Editing an antibody against a Pneumocystis protein

An arginine on one of the target's helices lay within reach of both antibody chains, beside a strand that ran along the heavy chain's third loop. The target was a ribosomal protein/NADH dehydrogenase domain-containing protein from Pneumocystis, possibly just one domain of it, and the binder was an antibody Fv. None of these designs was made or assayed, so every structure and binding effect is a prediction.

Target: MGRYVLPKHIKELRFHLCQISEESKNTRLFIRKAYPILKKNNPYIPVLIREALGVSPMLWVRYEYGKEENLSLEGLSVKECKERVNSLLFGT

Starting design: VH: QVQLVQSGAEVKKPGSSVKVSCKASGGTFDDYYYSWVRQAPGQGLEWMGRINPLIDIANYAQKFQGRVTITADKSTSTAYMELSSLRSEDTAVYYCARGFPFGSGYPDVLAYWGQGTLVTVSS VL: DIQMTQSPSSVSASVGDRVTITCRASQGISKLLAWYQQTPGKAPKLLIYAASKLQSGVPSRFSGSGSGTDFTLTISSLQPEDFATYYCQQDLPQPFTFGPGTKVDIK

Numbering is sequential along each chain. H: and L: mark the heavy and light chains, and unprefixed residues belong to the target.

The first round tried H:P107G in CDR-H3, where the proline rested against Leu71. Computed binding went down. Glycine made no lasting contact, and probably cost the loop both a nonpolar surface and some stiffness.

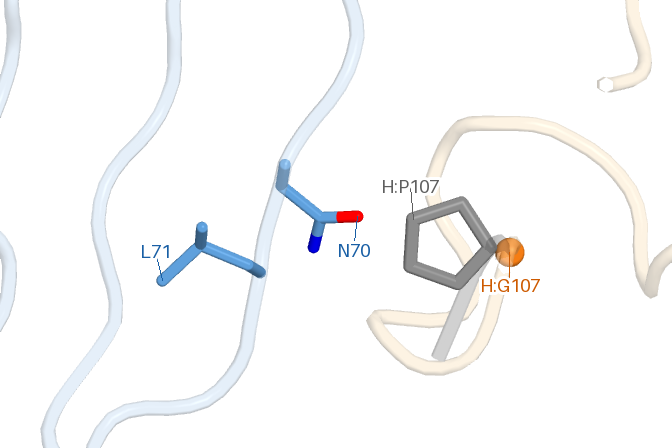
H:P107G near Asn70 and Leu71, with old side chains gray, new ones orange and target residues blue. Only one of the repeated predictions is pictured each time, with dashes for its possible hydrogen bonds; some don't hold up in repeat predictions, and the text doesn't count them.

L:S30R replaced a CDR-L1 serine that hydrogen-bonded to the Gly75 backbone. The design ranked far worse and could not be placed reliably on the target. Losing that short-range bond may have contributed.

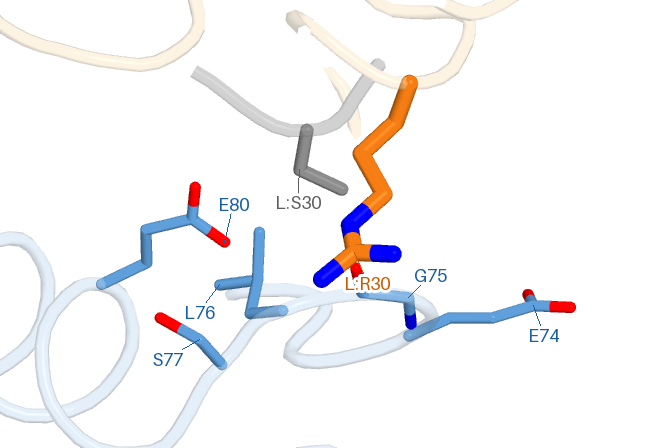
L:S30R near Gly75, Leu76 and Glu80.

H:N59H changed a CDR-H2 asparagine lying against Gly91. It was predicted to bind more tightly and became the working design. Histidine kept the contact, while L:Gln94 gained hydrogen bonds involving its own backbone and that of Ser87. The ring may have helped seat the helix end against CDR-L3.

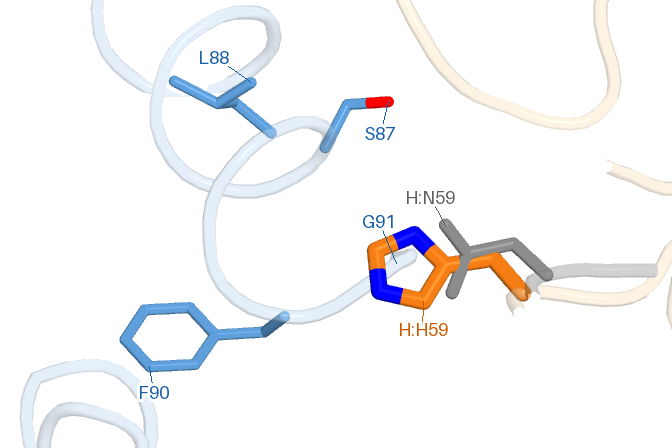
H:N59H near Ser87, Phe90 and Gly91.

Next came H:G105T, H:Y106E, L:I29Y and L:Q94D. The backbone of H:Gly105 bonded to Asn70, Ser72 and Arg84, H:Tyr106 leaned on Ser72, L:Ile29 grazed Glu80, and L:Gln94 engaged Ser87 and Gly91. Computed binding fell steeply, and no dependable complex emerged. A branched residue might have crowded the glycine's backbone bonds, though no edit was isolated.

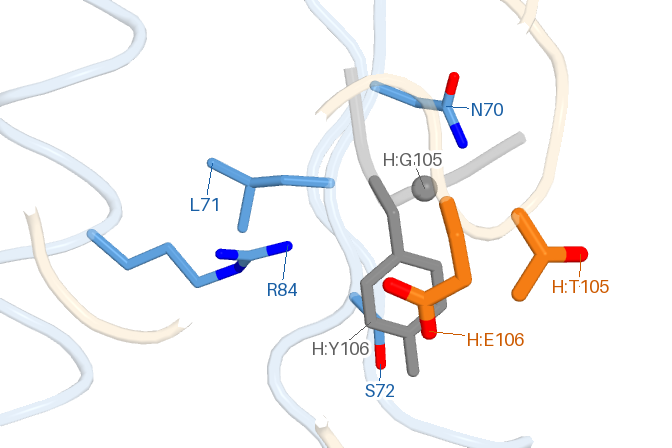
H:G105T and H:Y106E near Asn70, Ser72 and Arg84.

Another round combined H:I55N, H:G103D, L:G28K and L:Q94T. H:Ile55 sat against His9 and Tyr63, the H:Gly103 backbone bonded to Asn70, L:Gly28 brushed Glu80, and L:Gln94 held Ser87 and Gly91. This set ranked far worse, with its placement uncertain. Lost nonpolar contact, or an aspartate near Glu68, could have been responsible.

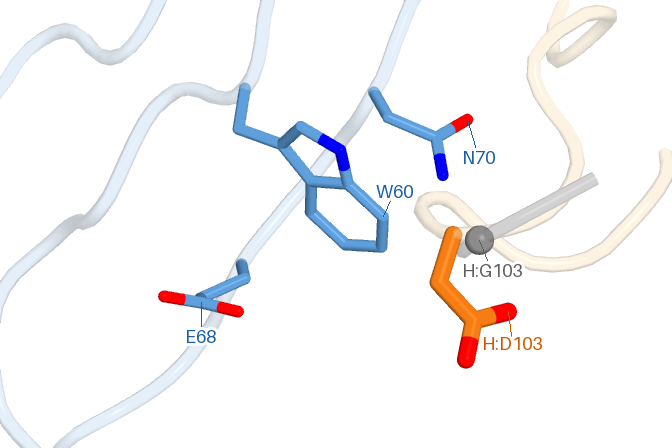
H:G103D near Trp60, Glu68 and Asn70.

H:G103F, on its own, put a ring on the glycine bonded to Asn70. The ranking hardly moved, and the edit was not kept. That bond survived and H:Phe102 gained a backbone bond to Asn70, but H:Ser104 lost its own. The Lys67 salt bridge passed from H:Asp30 to H:Asp31, and H:Tyr33 stopped resting on Glu69. Gains and losses apparently canceled.

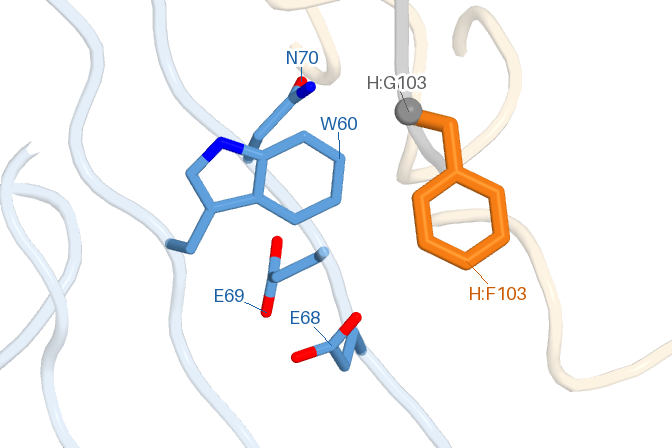
H:G103F near Trp60, Glu68 and Asn70.

H:I55F, H:G103H, L:Q27Y and L:G28N followed, altering the contacts with His9 and Tyr63, the backbone bond to Asn70, a hydrogen bond from L:Gln27 to Glu83, and a glancing touch on Glu80, respectively. Predicted binding was much weaker. With no trustworthy arrangement to inspect, the cause remained open.

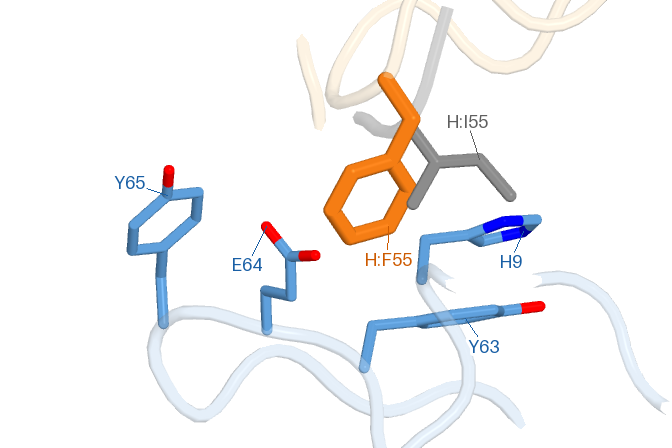
H:I55F near His9, Tyr63 and Tyr65.

L:G28A added a methyl group where glycine skimmed Glu80. Computed binding stayed about level, and glycine was retained. Alanine made equally little contact, suggesting a peripheral position. The L:Ser30 backbone gained a bond to Glu80, while H:Asp30 lost its salt bridge.

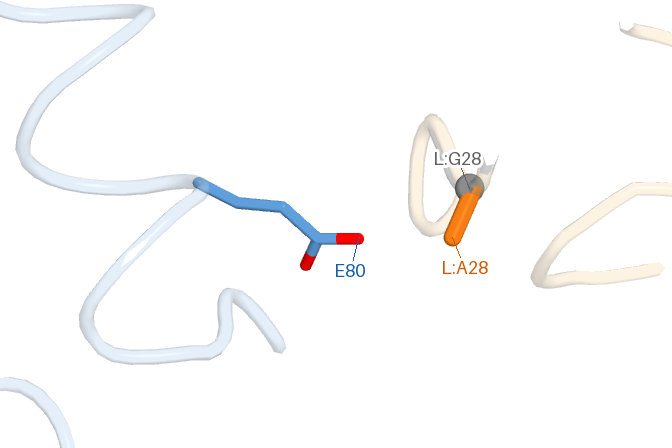
L:G28A near Glu80.

H:L54N exchanged a CDR-H2 leucine touching Tyr63 and Lys67 for a polar residue. It ranked about the same and was set aside. Asparagine touched only Lys67, so the leucine's contact with Tyr63 seemed to be worth little.

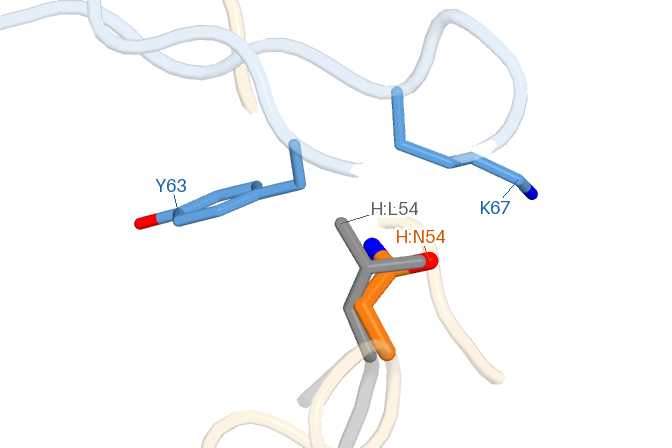
H:L54N near Tyr63 and Lys67.

H:P107S returned to the proline on Leu71. The variant was predicted to bind more weakly. Serine merely brushed Glu69, and backbone bonds from H:Ser104 to Asn70 and from H:Gly105 to Ser72 and Arg84 disappeared. New contacts, including a salt bridge from H:Asp108 to Arg84, did not compensate. As with glycine, the likely loss was a ring that covered Leu71 and braced the loop.

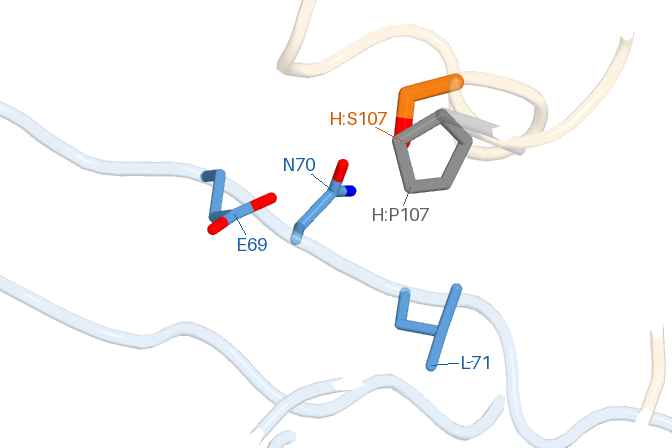
H:P107S near Glu69, Asn70 and Leu71.

L:P93I replaced a CDR-L3 proline that only just reached Ser87. Computed binding went up, and this became the working design. Isoleucine lay against Glu83, and the L:Ser30 backbone bonded to Glu80. The longer side chain probably covered helix surface that proline had left open, since even glutamate offers a nonpolar stem.

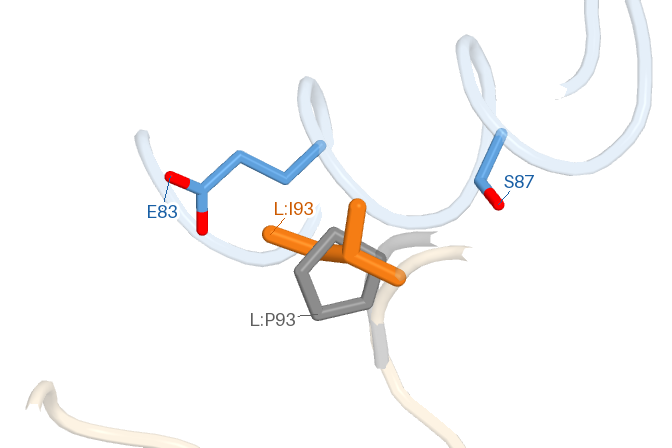
L:P93I near Glu83 and Ser87.

H:D30S, H:S104T, L:G28L and L:S30R went in together. The first three positions lightly touched Lys67, Asn70 and Glu80, respectively, while L:Ser30 bonded to Gly75 and Glu80 and rested on Leu76. The combination ranked worse. H:Ser30 lost contact, H:Thr104 made a backbone bond to Asn70, and L:Leu28 remained marginal. This time L:Arg30 fitted and formed a salt bridge with Glu80, but the Gly75 bond was gone, as were contacts from L:Leu32 to Leu76 and L:Leu92 to Glu80. Those losses may have outweighed the charge pairing.

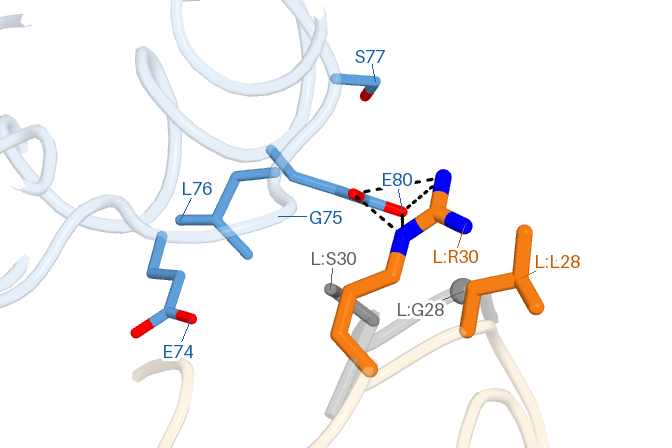
L:S30R and L:G28L near Gly75, Leu76 and Glu80.

H:I57Y enlarged a CDR-H2 residue that sat against His9. Computed binding dropped. Tyrosine touched Pro7 instead, and although new contacts with Lys67, Leu88 and Thr92 appeared elsewhere, the compact isoleucine probably suited the spot beside His9 better.

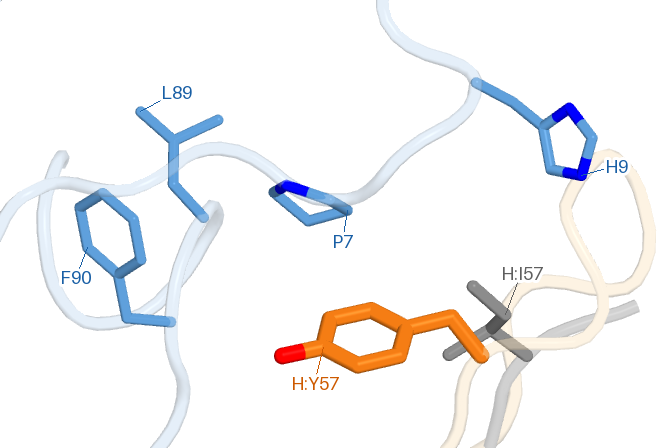
H:I57Y near Pro7, His9 and Phe90.

H:L54N was then tried on the updated working design, where leucine still met Tyr63 and Lys67. The prediction was essentially unchanged, and leucine stayed. Again only the Lys67 contact remained, pointing to a tolerant position.

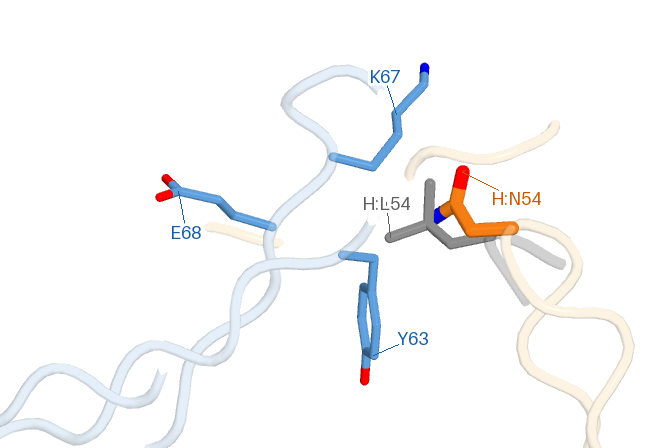
H:L54N near Tyr63, Lys67 and Glu68.

The next round made H:F102L, H:S104A, L:S30D and L:D91Q. H:Phe102 lay on Glu69, H:Ser104 grazed Asn70, L:Ser30 engaged Gly75, Leu76 and Glu80, and the L:Asp91 backbone bonded to Arg84. The result ranked far worse. Three positions kept their contacts, but L:Asp30 touched Gly75 and Leu76 without the serine's hydrogen bonds. An acid near Glu74 and Glu80 was plausibly unfavorable, though so might have been removing one near Arg84.

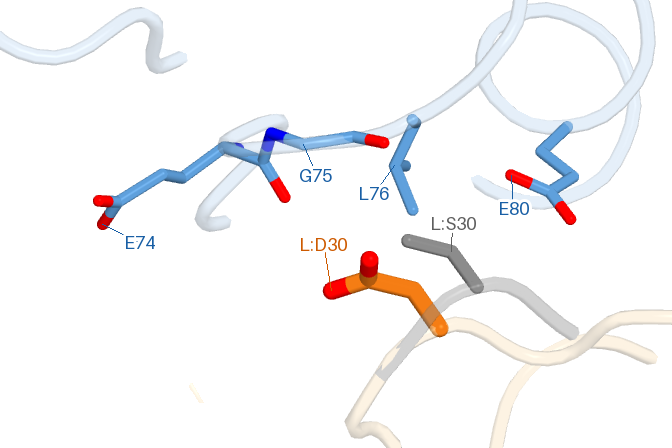
L:S30D near Glu74, Gly75 and Glu80.

H:D31N, H:Y34F, H:L54N and H:G103F were made at once. The two CDR-H1 residues had no steady contact, the leucine met Tyr63 and Lys67, and the glycine bonded to Asn70. This version was predicted to bind more tightly, and all four edits entered the working design. H:Phe103 kept the bond and now lay against Trp60, while H:Phe102 paired with the Asn70 backbone. H:Asn31 brushed Lys67 and Glu68, H:Asn54 touched Lys67, and H:Phe34 stayed clear. L:Ile93 also reached Ser87, though L:Ser30 lost its Glu80 bond. The aromatic contact was a plausible contributor, but H:G103F and H:L54N had each been neutral alone, so the credit belonged to the set.

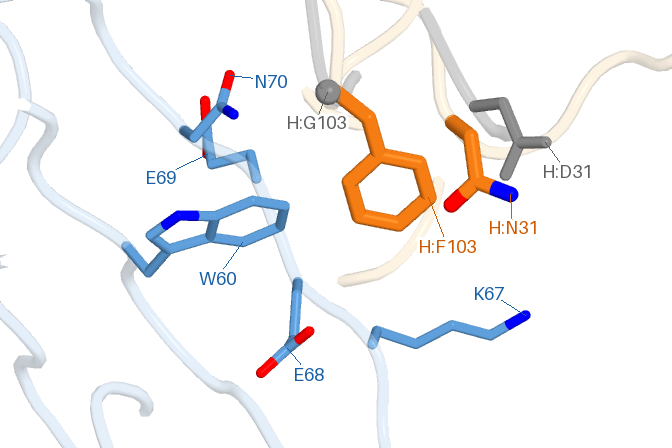
H:G103F and H:D31N near Trp60, Lys67, Glu68 and Asn70.

H:I55K, H:I57P, H:G105V and L:I29E replaced the isoleucines at His9 and Tyr63, the glycine bonded to Asn70, Ser72 and Arg84, and the isoleucine skimming Glu80. Computed binding went down sharply, leaving no credible model of the complex. Crowding at position 105 was again a suspect, as was disruption of the His9 patch.

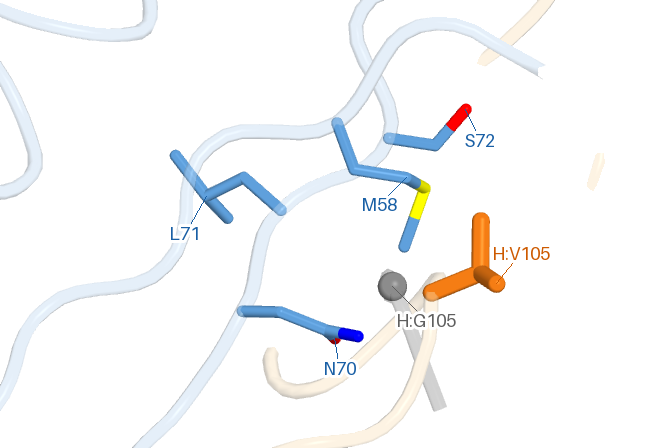
H:G105V near Met58, Asn70 and Ser72, with the variant laid onto the earlier design's pose.

H:F103Y added a hydroxyl to the residue that lay on Trp60 and bonded to Asn70. It ranked about equally, and phenylalanine was kept. Both contacts persisted, so the hydroxyl seemed to add nothing.

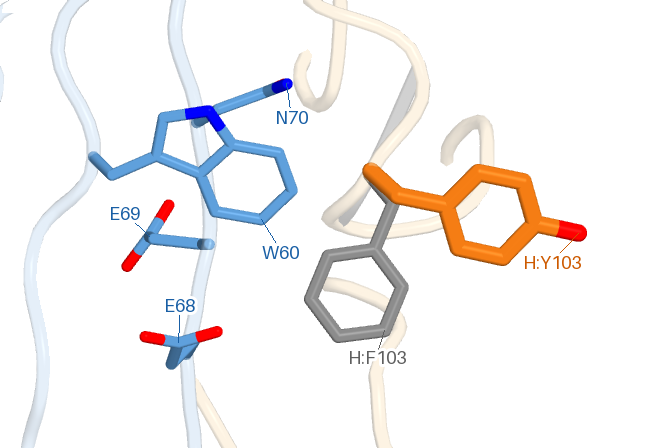
H:F103Y near Trp60, Glu68 and Asn70.

The best design overall carried H:D31N, H:Y34F, H:L54N, H:N59H, H:G103F and L:P93I. It ranked far better than the start, and its interface was modelled with confidence.

Final design: VH: QVQLVQSGAEVKKPGSSVKVSCKASGGTFDNYYFSWVRQAPGQGLEWMGRINPNIDIAHYAQKFQGRVTITADKSTSTAYMELSSLRSEDTAVYYCARGFPFFSGYPDVLAYWGQGTLVTVSS VL: DIQMTQSPSSVSASVGDRVTITCRASQGISKLLAWYQQTPGKAPKLLIYAASKLQSGVPSRFSGSGSGTDFTLTISSLQPEDFATYYCQQDLIQPFTFGPGTKVDIK

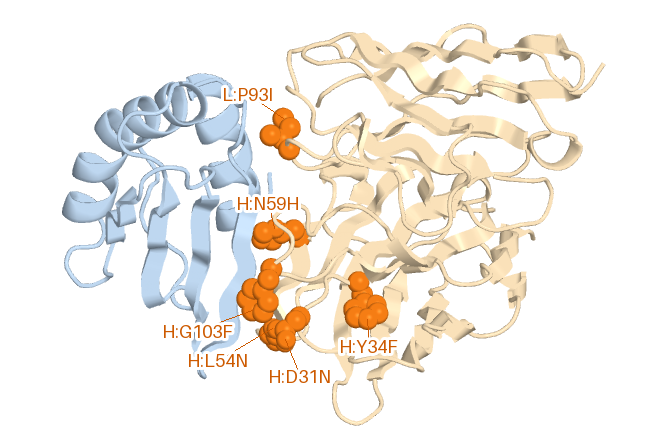
The final complex, with the target pale blue, the binder pale orange and side chains that differ from the start as orange spheres.

The predictions favored a CDR-H3 whose backbone bonded along Asn70 to Ser72 and to Arg84, with glycine at H:105, proline at H:107 against Leu71, and phenylalanine or tyrosine at H:103 beside Trp60. In the rest of the heavy chain they favored histidine at H:59 over Gly91 and isoleucines at H:55 and H:57 by His9, with H:Tyr33 and H:Asn52 bonding to Glu69 and H:Asp30 pairing with Lys67. In the light chain they favored serine at L:30 for the Gly75 backbone, nonpolar residues at L:32, L:92 and L:93 against the helix, and glutamine at L:94 by Ser87. H:54 accepted leucine or asparagine, and L:28 glycine or alanine.

They argued against glycine or serine at H:107, tyrosine at H:57 and a charged residue at L:30. Changes at H:55, H:105 and L:94 also looked risky, though these were only ever tried alongside other edits.